Designing a minibinder for a CMP/dCMP-type deaminase domain-containing protein

The target is a CMP/dCMP-type deaminase domain-containing protein, with the sequence: MSAADVSPVPVPPSMSTGDAELLTAAQALLARVWQPDRHEVATALRTADGRVHTGIHVEGSCRRSSICAEGVAMGTARGALPAEAPLSIVSVVSVQIKPAGRFRIIAPCGVCRELISDYCPDATVWVTTVDGDEPVPLRALDLLPEKSRRRW

The starting binder is: DKKEIAKEALEEYLEEYADEYDFDIKDSVEVDDYMYIYTVNYRKKGDDDDYYYMFAVEADEDENGDLTYSEVFFSYKRRR

This is the structural model for those sequences.
């Protein structure tokens, strides 16, 4: 199955134009560079200055060495900002190609939930719930009930 | 101007459908210095309905190695 044959996620009715831009960017990146077992997830995020950055998941043979797409996107965003500017993320969308040949908006893994909420607890994170219904926007910190936030 | 080259590539892509549809290309956003996301309203001629399309247009090269852009991907949302 080629990623070029994969149907896009319809833009959720509740998704703003700005968040729909993220969804489109993440899908476009993943469609171009997708490889099974190596590069299966892409993320797009917007920083407070309005700029958009992307990241691709990198799978390692040692599971601990794998790099989340969200972390790649956050690192790219950090590098694009001047030193004095905080890493402030407004919204995050991550996508995966499902085995059935369609894109799916996915929730960040536990590592990325920690990372996103450490920097931007109020960031919007789009997720598809366990019930598989319409994707919904959640607050990053709400993905980690009872988290004690690190403060910098 | 990279943004203008990208927009021209999108316009060329959309021209294939211009006999049946009206298009209104809105603002774009630049992604990572190589991709533009365009919002396009479109309407089939004679219809009240219109769609909201988002097109990803990515950097490419022509046969001479000069910068060009091509349509890569789209998604859509029915406005009504």
């Amino acid at each position: 199955m080629s990623a070029a044959d994969v149907s896009p996620v319809p833009v959720p009715p509740s998704m703003s134009t700005g968040d729909a831009e993220l969804l489109t960017a993440a899908q476009a990146l993943l469609a171009r560079v997708w490889q099974p077992d190596r590069h299966e997830v892409a993320t797009a995020l917007r920083t407070a200055d309005g700029r958009v950055h992307t990241g691709i998941h990198v799978e390692g043979s040692c599971r601990r060495s794998s790099i989340c797409a969200e972390g790649v996107a956050m690192g790219t965003a950090r590098g694009a900002l001047p030193a004095e500017a905080p890493l402030s993320i407004v919204s995050v969308v991550s996508v995966q190609i499902k085995p059935a040949g369609r894109f799916r908006i996915i929730a960040p893994c536990g590592v990325c939930r920690e990372l996103i909420s450490d920097y931007c607890p109020d960031a919007t994170v789009w997720v598809t719930t366990v019930d598989g219904d319409e994707p919904v926007p959640l607050r990053a910190l709400d993905l980690l009930p009872e988290k004690s936030r690190r403060r910098w | 101007d990279k943004k203008e080259i990208a927009k021209e590539a999108l316009e060329e892509y959309l021209e294939e459908y211009a006999d049946e549809y009206d298009f209104d290309i809105k603002d774009s956003v630049e992604v990572d210095d190589y991709m533009y996301i365009y919002t396009v309203n479109y309407r089939k001629k004679g219809d009240d309905d219109d769609y909201y399309y988002m097109f990803a247009v990515e950097a490419d090269e022509d046969e001479n190695g000069d910068l060009t852009y091509s349509e890569v991907f789209f998604s859509y949302k029915r406005r009504r």

All structures and binding effects described here are computed predictions, and none has been measured.

1. What happens when the binder takes isoleucine in place of Glu30 on strand 1, histidine in place of Met54 on strand 3 and methionine in place of Phe74 in a loop? Result: Predicted affinity decreases, so the starting binder remains the working design. Met54 lies against the target's helical Thr17, Ala20, Glu21 and Thr24, whereas histidine keeps only Ala20 and Thr24. The other two positions hardly reach the target before or after, making that lost packing the likeliest cause.

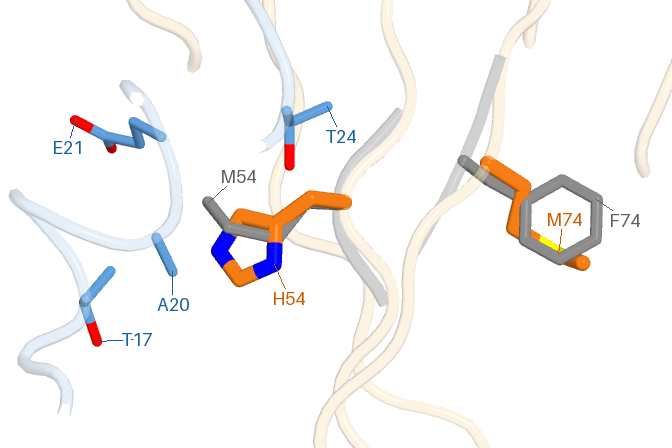
Histidine in place of Met54 and methionine in place of Phe74, with old side chains gray, new ones orange, and target Thr17, Ala20, Glu21 and Thr24 blue. Only one of the repeated predictions is pictured each time, with dashes for its possible hydrogen bonds; the description keeps to bonds found in a majority of the models.

2. How does phenylalanine in place of the binder's loop residue Tyr76 fare? Result: The mutation is predicted to be neutral and is not kept. A backbone hydrogen bond with target Val11 disappears, as do binder Lys77's contacts with target Pro13, suggesting that these loop contacts contribute little.

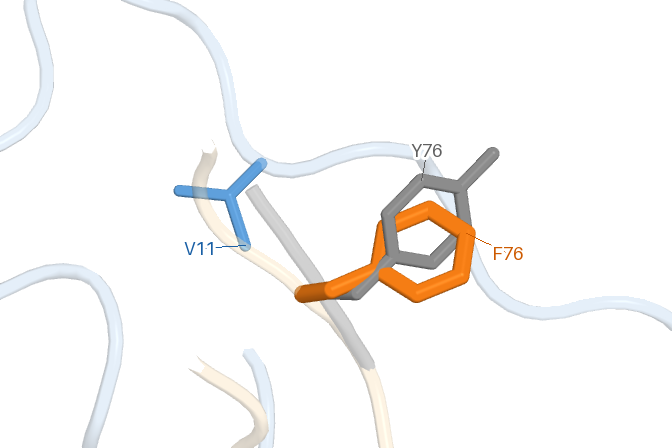
Phenylalanine in place of Tyr76, with target Val11.

3. What follows from lysine in place of Asp27 on binder strand 1, valine in place of Ile37 on strand 2 and alanine in place of loop residue Ser75? Result: Predicted affinity increases, and all three mutations enter the working design. Asp27 has no lasting contact, but the longer, positive lysine rests against target Glu21 and forms a salt bridge with it. Valine preserves the packing with target Glu21, Thr24 and Ala25, while alanine gives up a hydrogen bond to Thr24. The salt bridge is a plausible explanation, though this step does not isolate it.

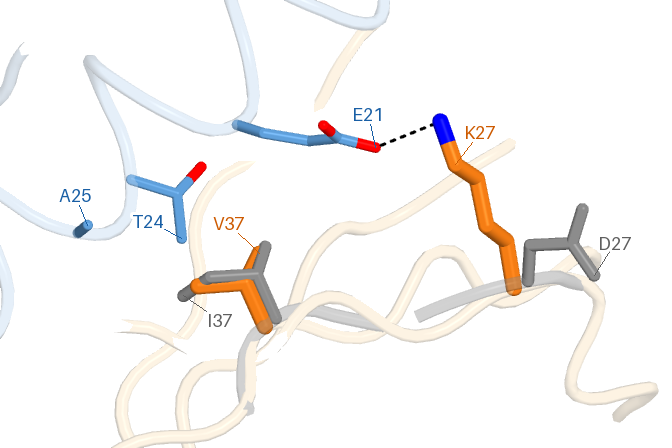
Valine in place of Ile37 and lysine in place of Asp27, with target Glu21, Thr24 and Ala25.

4. What about threonine in place of Ala56 and lysine in place of Glu58 on binder strand 3, with isoleucine in place of loop residue Phe73? Result: The calculation strongly disfavors the set, which is dropped. Lysine puts a like charge beside target Arg32, where glutamate makes a salt bridge. Phe73 spans target Pro8, Gln27, Ala28, Ala31 and Phe103, but isoleucine retains only Ala28. Threonine also presses on Ala28, and binder Met35 loses its packing there and on target Ala25. Any of these changes could contribute.

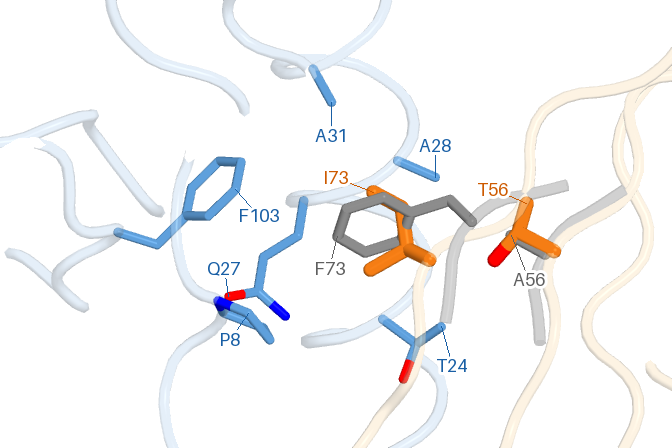
Isoleucine in place of Phe73 and threonine in place of Ala56, with target Pro8, Thr24, Gln27, Ala28, Ala31 and Phe103.

5. What does isoleucine in place of binder Ala56 do alone? Result: It is predicted to impair binding greatly, so alanine stays. Alanine only grazes target Thr24 and Ala28. Isoleucine packs against both, but binder Asp32 loses its hydrogen bond to target His53, and binder Phe73 parts from target Phe103. The branched side chain probably wedges the surfaces apart.

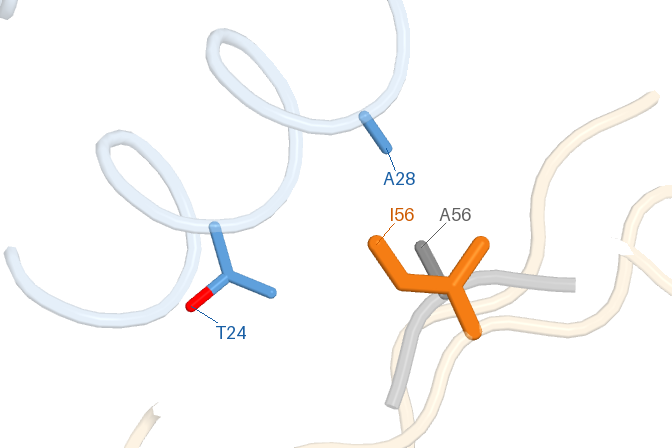
Isoleucine in place of Ala56, with target Thr24 and Ala28.

6. How does the binder respond to glutamine in place of Glu30, glycine in place of Ala56 and tyrosine in place of Phe73? Result: This is a poorer predicted binder and is set aside. Positions 30 and 56 remain in marginal contact. Tyrosine keeps target Ala28 and Ala31 but loses Pro8, Gln27 and Phe103. Its hydroxyl may suit this largely nonpolar patch poorly, and glycine may loosen the strand, but the effects cannot be separated.

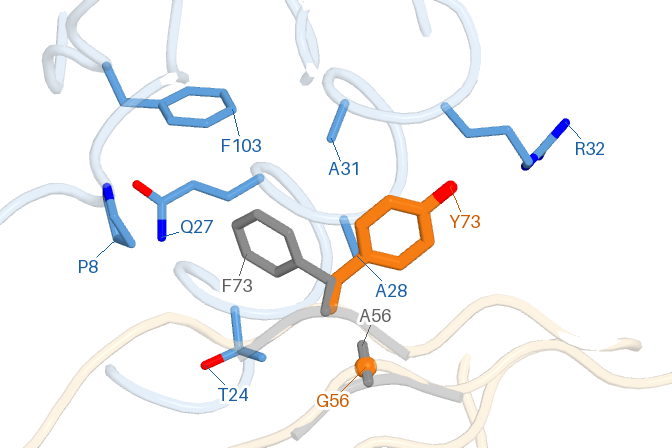
Tyrosine in place of Phe73 and glycine in place of Ala56, with target Pro8, Thr24, Gln27, Ala28, Ala31 and Phe103.

7. What comes of tryptophan in place of Tyr34 on binder strand 2? Result: Predicted affinity is essentially unchanged, and tyrosine stays. The larger ring settles against target Leu29 and Arg32, which tyrosine only brushes, yet the added contact brings no clear computed benefit.

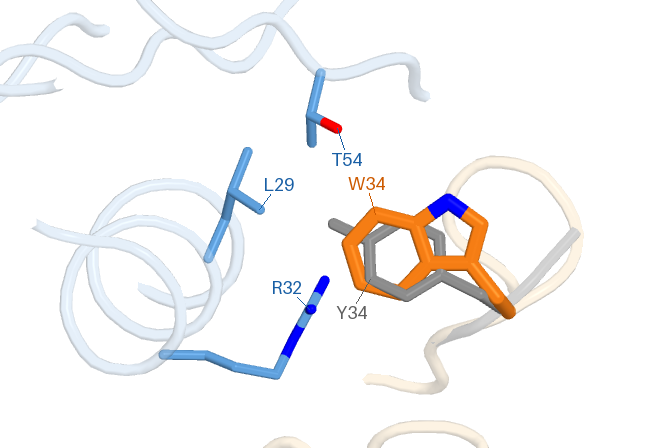
Tryptophan in place of Tyr34, with target Leu29, Arg32 and Thr54.

8. How does the calculation treat phenylalanine in place of binder Glu58? Result: It is neither favored nor disfavored, and the working design stands. The ring lies against target Ala28 and Arg32, and binder Asp60 takes over the salt bridge to Arg32. Binder Met35 loses contact with target Ala28, however, so gains and losses may cancel.

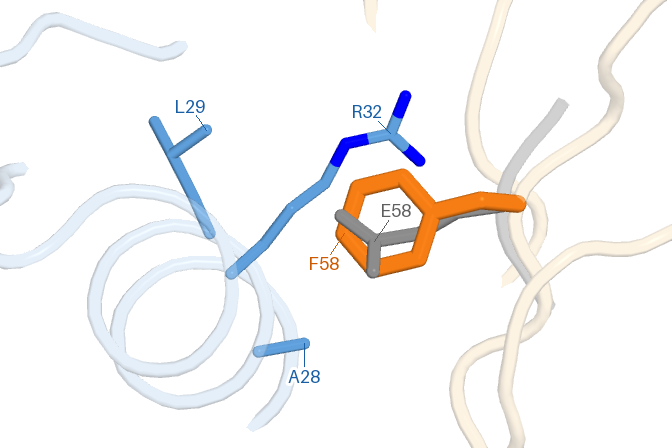
Phenylalanine in place of Glu58, with target Ala28, Leu29 and Arg32.

9. What if the binder has leucine in place of Glu30, asparagine in place of loop residue Asp32 and serine in place of Phe73? Result: Predicted affinity decreases sharply, and none is kept. Asp32 pairs its backbone with target Val52 and hydrogen-bonds to His53 and Thr54; asparagine retains only the bonds to Thr54. Serine abandons nearly the whole patch that Phe73 covers. Both losses probably matter, while position 30 stays peripheral.

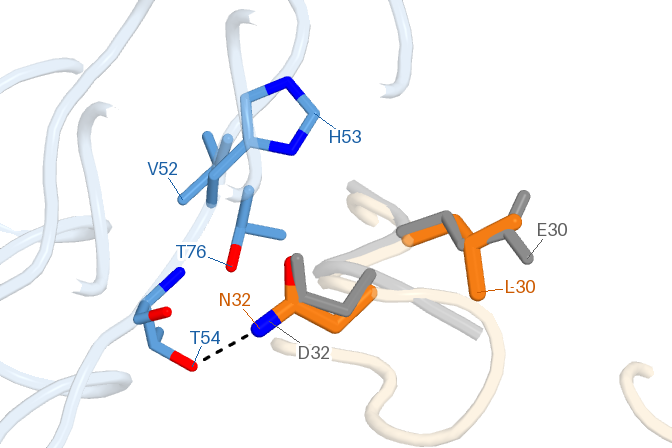
Asparagine in place of Asp32 and leucine in place of Glu30, with target Val52, His53, Thr54 and Thr76.

10. How does the binder fare with phenylalanine in place of Lys27, serine in place of Glu30 and tyrosine in place of Ala56? Result: The combination is predicted to be highly deleterious and is discarded. The binder cannot be placed reliably on the target, so its contacts offer no explanation. Crowding at position 56 and removal of the charge facing target Glu21 are reasonable guesses.

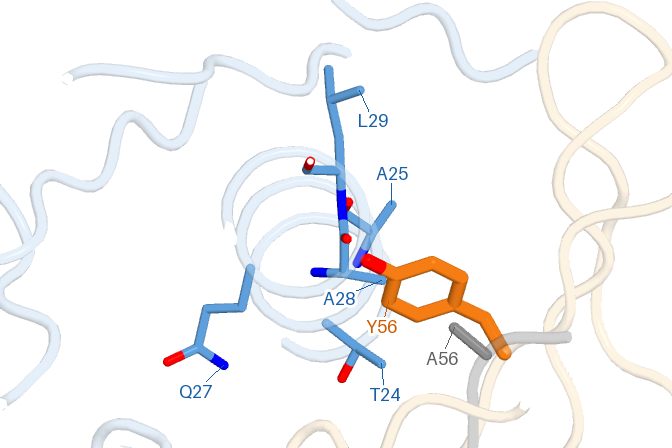
Tyrosine in place of Ala56, laid onto the working design's pose, with target Thr24, Ala25, Gln27, Ala28 and Leu29.

11. What does leucine in place of binder Glu58 do? Result: It is predicted to improve binding and joins the working design. Leucine gives up the salt bridge with target Arg32 but still packs against that residue and adds Ala28. Arg32 now hydrogen-bonds to the backbone of binder Ala59, and binder Tyr34 meets target Leu29. Leucine seems to supply nonpolar contact without displacing binder Met35 as phenylalanine does.

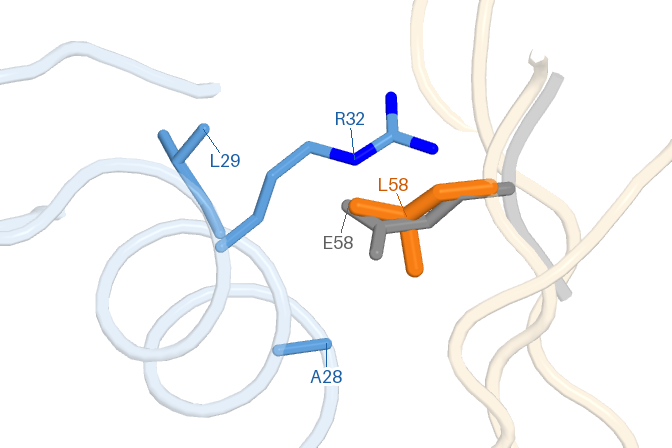
Leucine in place of Glu58, with target Ala28, Leu29 and Arg32.

12. What is the effect of serine in place of binder Asp32? Result: The calculation disfavors it, so aspartate remains. Serine keeps the backbone pairing with target Val52 but loses the hydrogen bonds to His53 and Thr54 and the packing with His53. It is probably too short to sustain this network, and new contacts elsewhere do not appear to compensate.

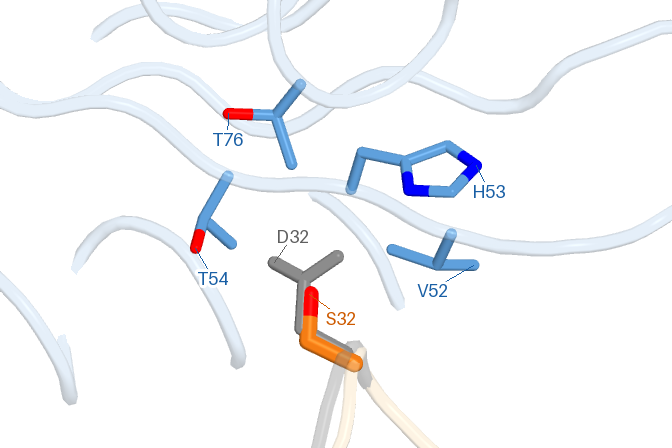
Serine in place of Asp32, with target Val52, His53, Thr54 and Thr76.

13. How about proline in place of binder Ala56? Result: Predicted affinity decreases, and the mutation is dropped. Proline makes fuller contact with target Thr24 and Ala28, while binder Phe73 loses target Ala28 and Ala31. As with isoleucine, extra bulk here seems to cost contacts elsewhere, and proline may also distort the strand.

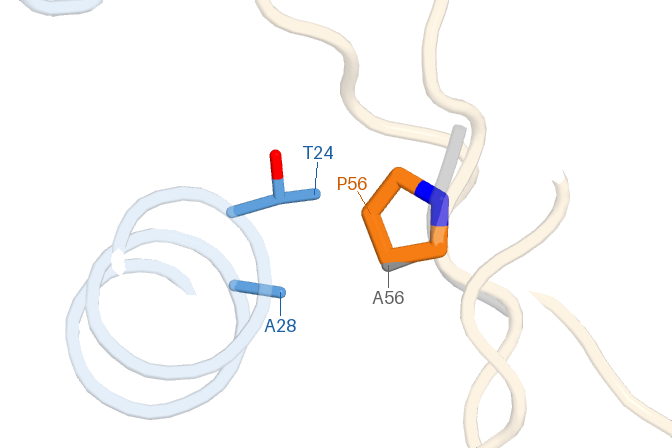
Proline in place of Ala56, with target Thr24 and Ala28.

14. What happens with histidine in place of binder Asp32? Result: The variant is a far poorer predicted binder and is not kept. Histidine maintains none of aspartate's contacts with target Val52, His53 and Thr54. Binder Val31 and Tyr34 also come away from target Ala25 and Leu29, respectively, suggesting that the ring unsettles the whole turn.

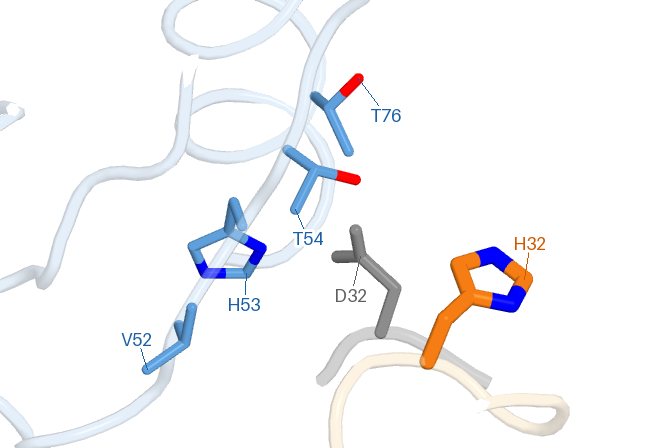
Histidine in place of Asp32, with target Val52, His53, Thr54 and Thr76.

15. What does isoleucine in place of binder Val37, restoring the starting residue, change? Result: It is predicted to be neutral, so valine stays. Both pack against target Glu21, Thr24 and Ala25, although some contacts shift elsewhere. This suggests that the predicted gain in step 3 owes more to its other mutations.

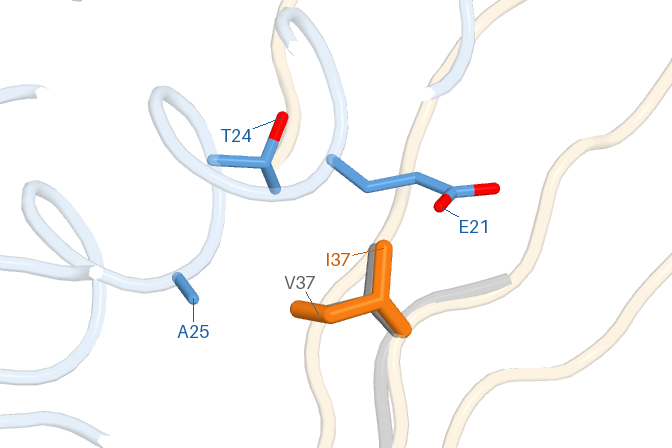
Isoleucine in place of Val37, with target Glu21, Thr24 and Ala25.

16. What if the binder carries leucine in place of Lys27, glutamine in place of Met35 on strand 2 and glutamate in place of loop residue Arg78? Result: Together they are predicted to impair binding severely and are discarded. The salt bridge with target Glu21 goes, as do Arg78's hydrogen bonds to the backbone of target Pro12 and Met15. Met35 covers target Ala25, Ala28 and Leu29, but polar glutamine keeps only Ala25. Each mutation removes contacts, so none can be singled out.

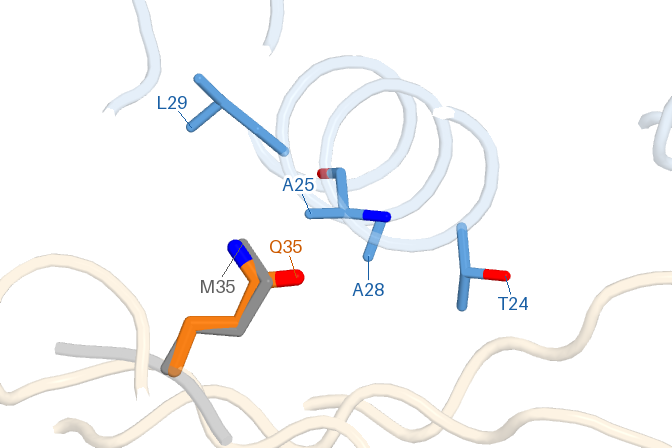
Glutamine in place of Met35, with target Thr24, Ala25, Ala28 and Leu29.

17. How does the binder respond to leucine in place of Met35, glutamine in place of Tyr52 on strand 3 and valine in place of Leu58? Result: Predicted affinity decreases steeply, leaving the working design unchanged. Position 35 loses target Ala28 and Leu29, position 58 also loses Ala28, and binder Asp32 no longer pairs with target Val52. Position 52 only skims target Thr17 either way. The replacements at 35 and 58 remain nonpolar, so reach and shape may be what they lack.

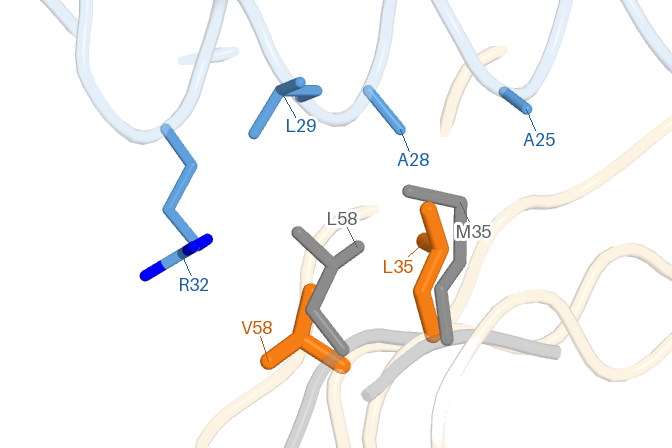
Leucine in place of Met35 and valine in place of Leu58, with target Ala25, Ala28, Leu29 and Arg32.

The best design overall comes from step 11, with lysine in place of Asp27, valine in place of Ile37, leucine in place of Glu58 and alanine in place of Ser75. It is a far better predicted binder than the start, and its interface is modelled with confidence. Its sequence is: DKKEIAKEALEEYLEEYADEYDFDIKKSVEVDDYMYVYTVNYRKKGDDDDYYYMFAVLADEDENGDLTYSEVFFAYKRRR

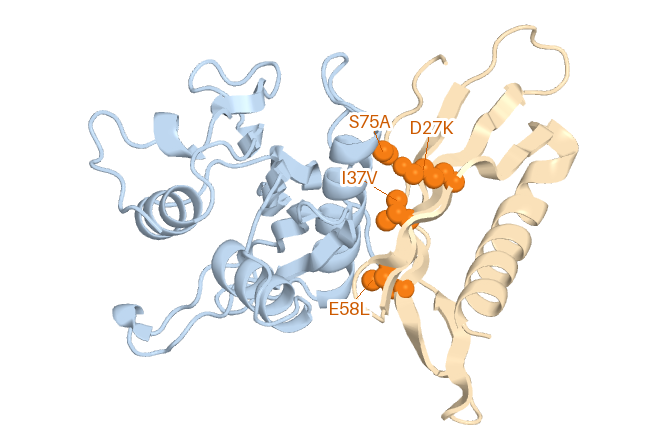
The whole final complex, with the target pale blue, the binder pale orange and side chains that differ from the start as orange spheres.

What does this target want from a binder? Along the target's helix, the predictions favor well-fitted nonpolar side chains: binder Val29, Val31, Met35, Val37 (or isoleucine), Met54 and Leu58, with Phe73 reaching across to target Pro8 and Phe103. Among polar contacts, they favor binder Asp32 against target Val52, His53 and Thr54. The favored design also pairs binder Lys27 with target Glu21 and binder Arg78 with the target's loop backbone. Single mutations support the choices at binder positions 32, 56 and 58, while those at 27, 35, 54, 73 and 78 rest on combined changes.

The predictions favor keeping alanine at binder position 56 and avoiding extra bulk there. They argue against replacing Asp32 and, less certainly, against shrinking the coverage of Met35, Met54 or Phe73 or placing a positive charge beside target Arg32. Larger rings at binder positions 34 and 58 bring no predicted gain.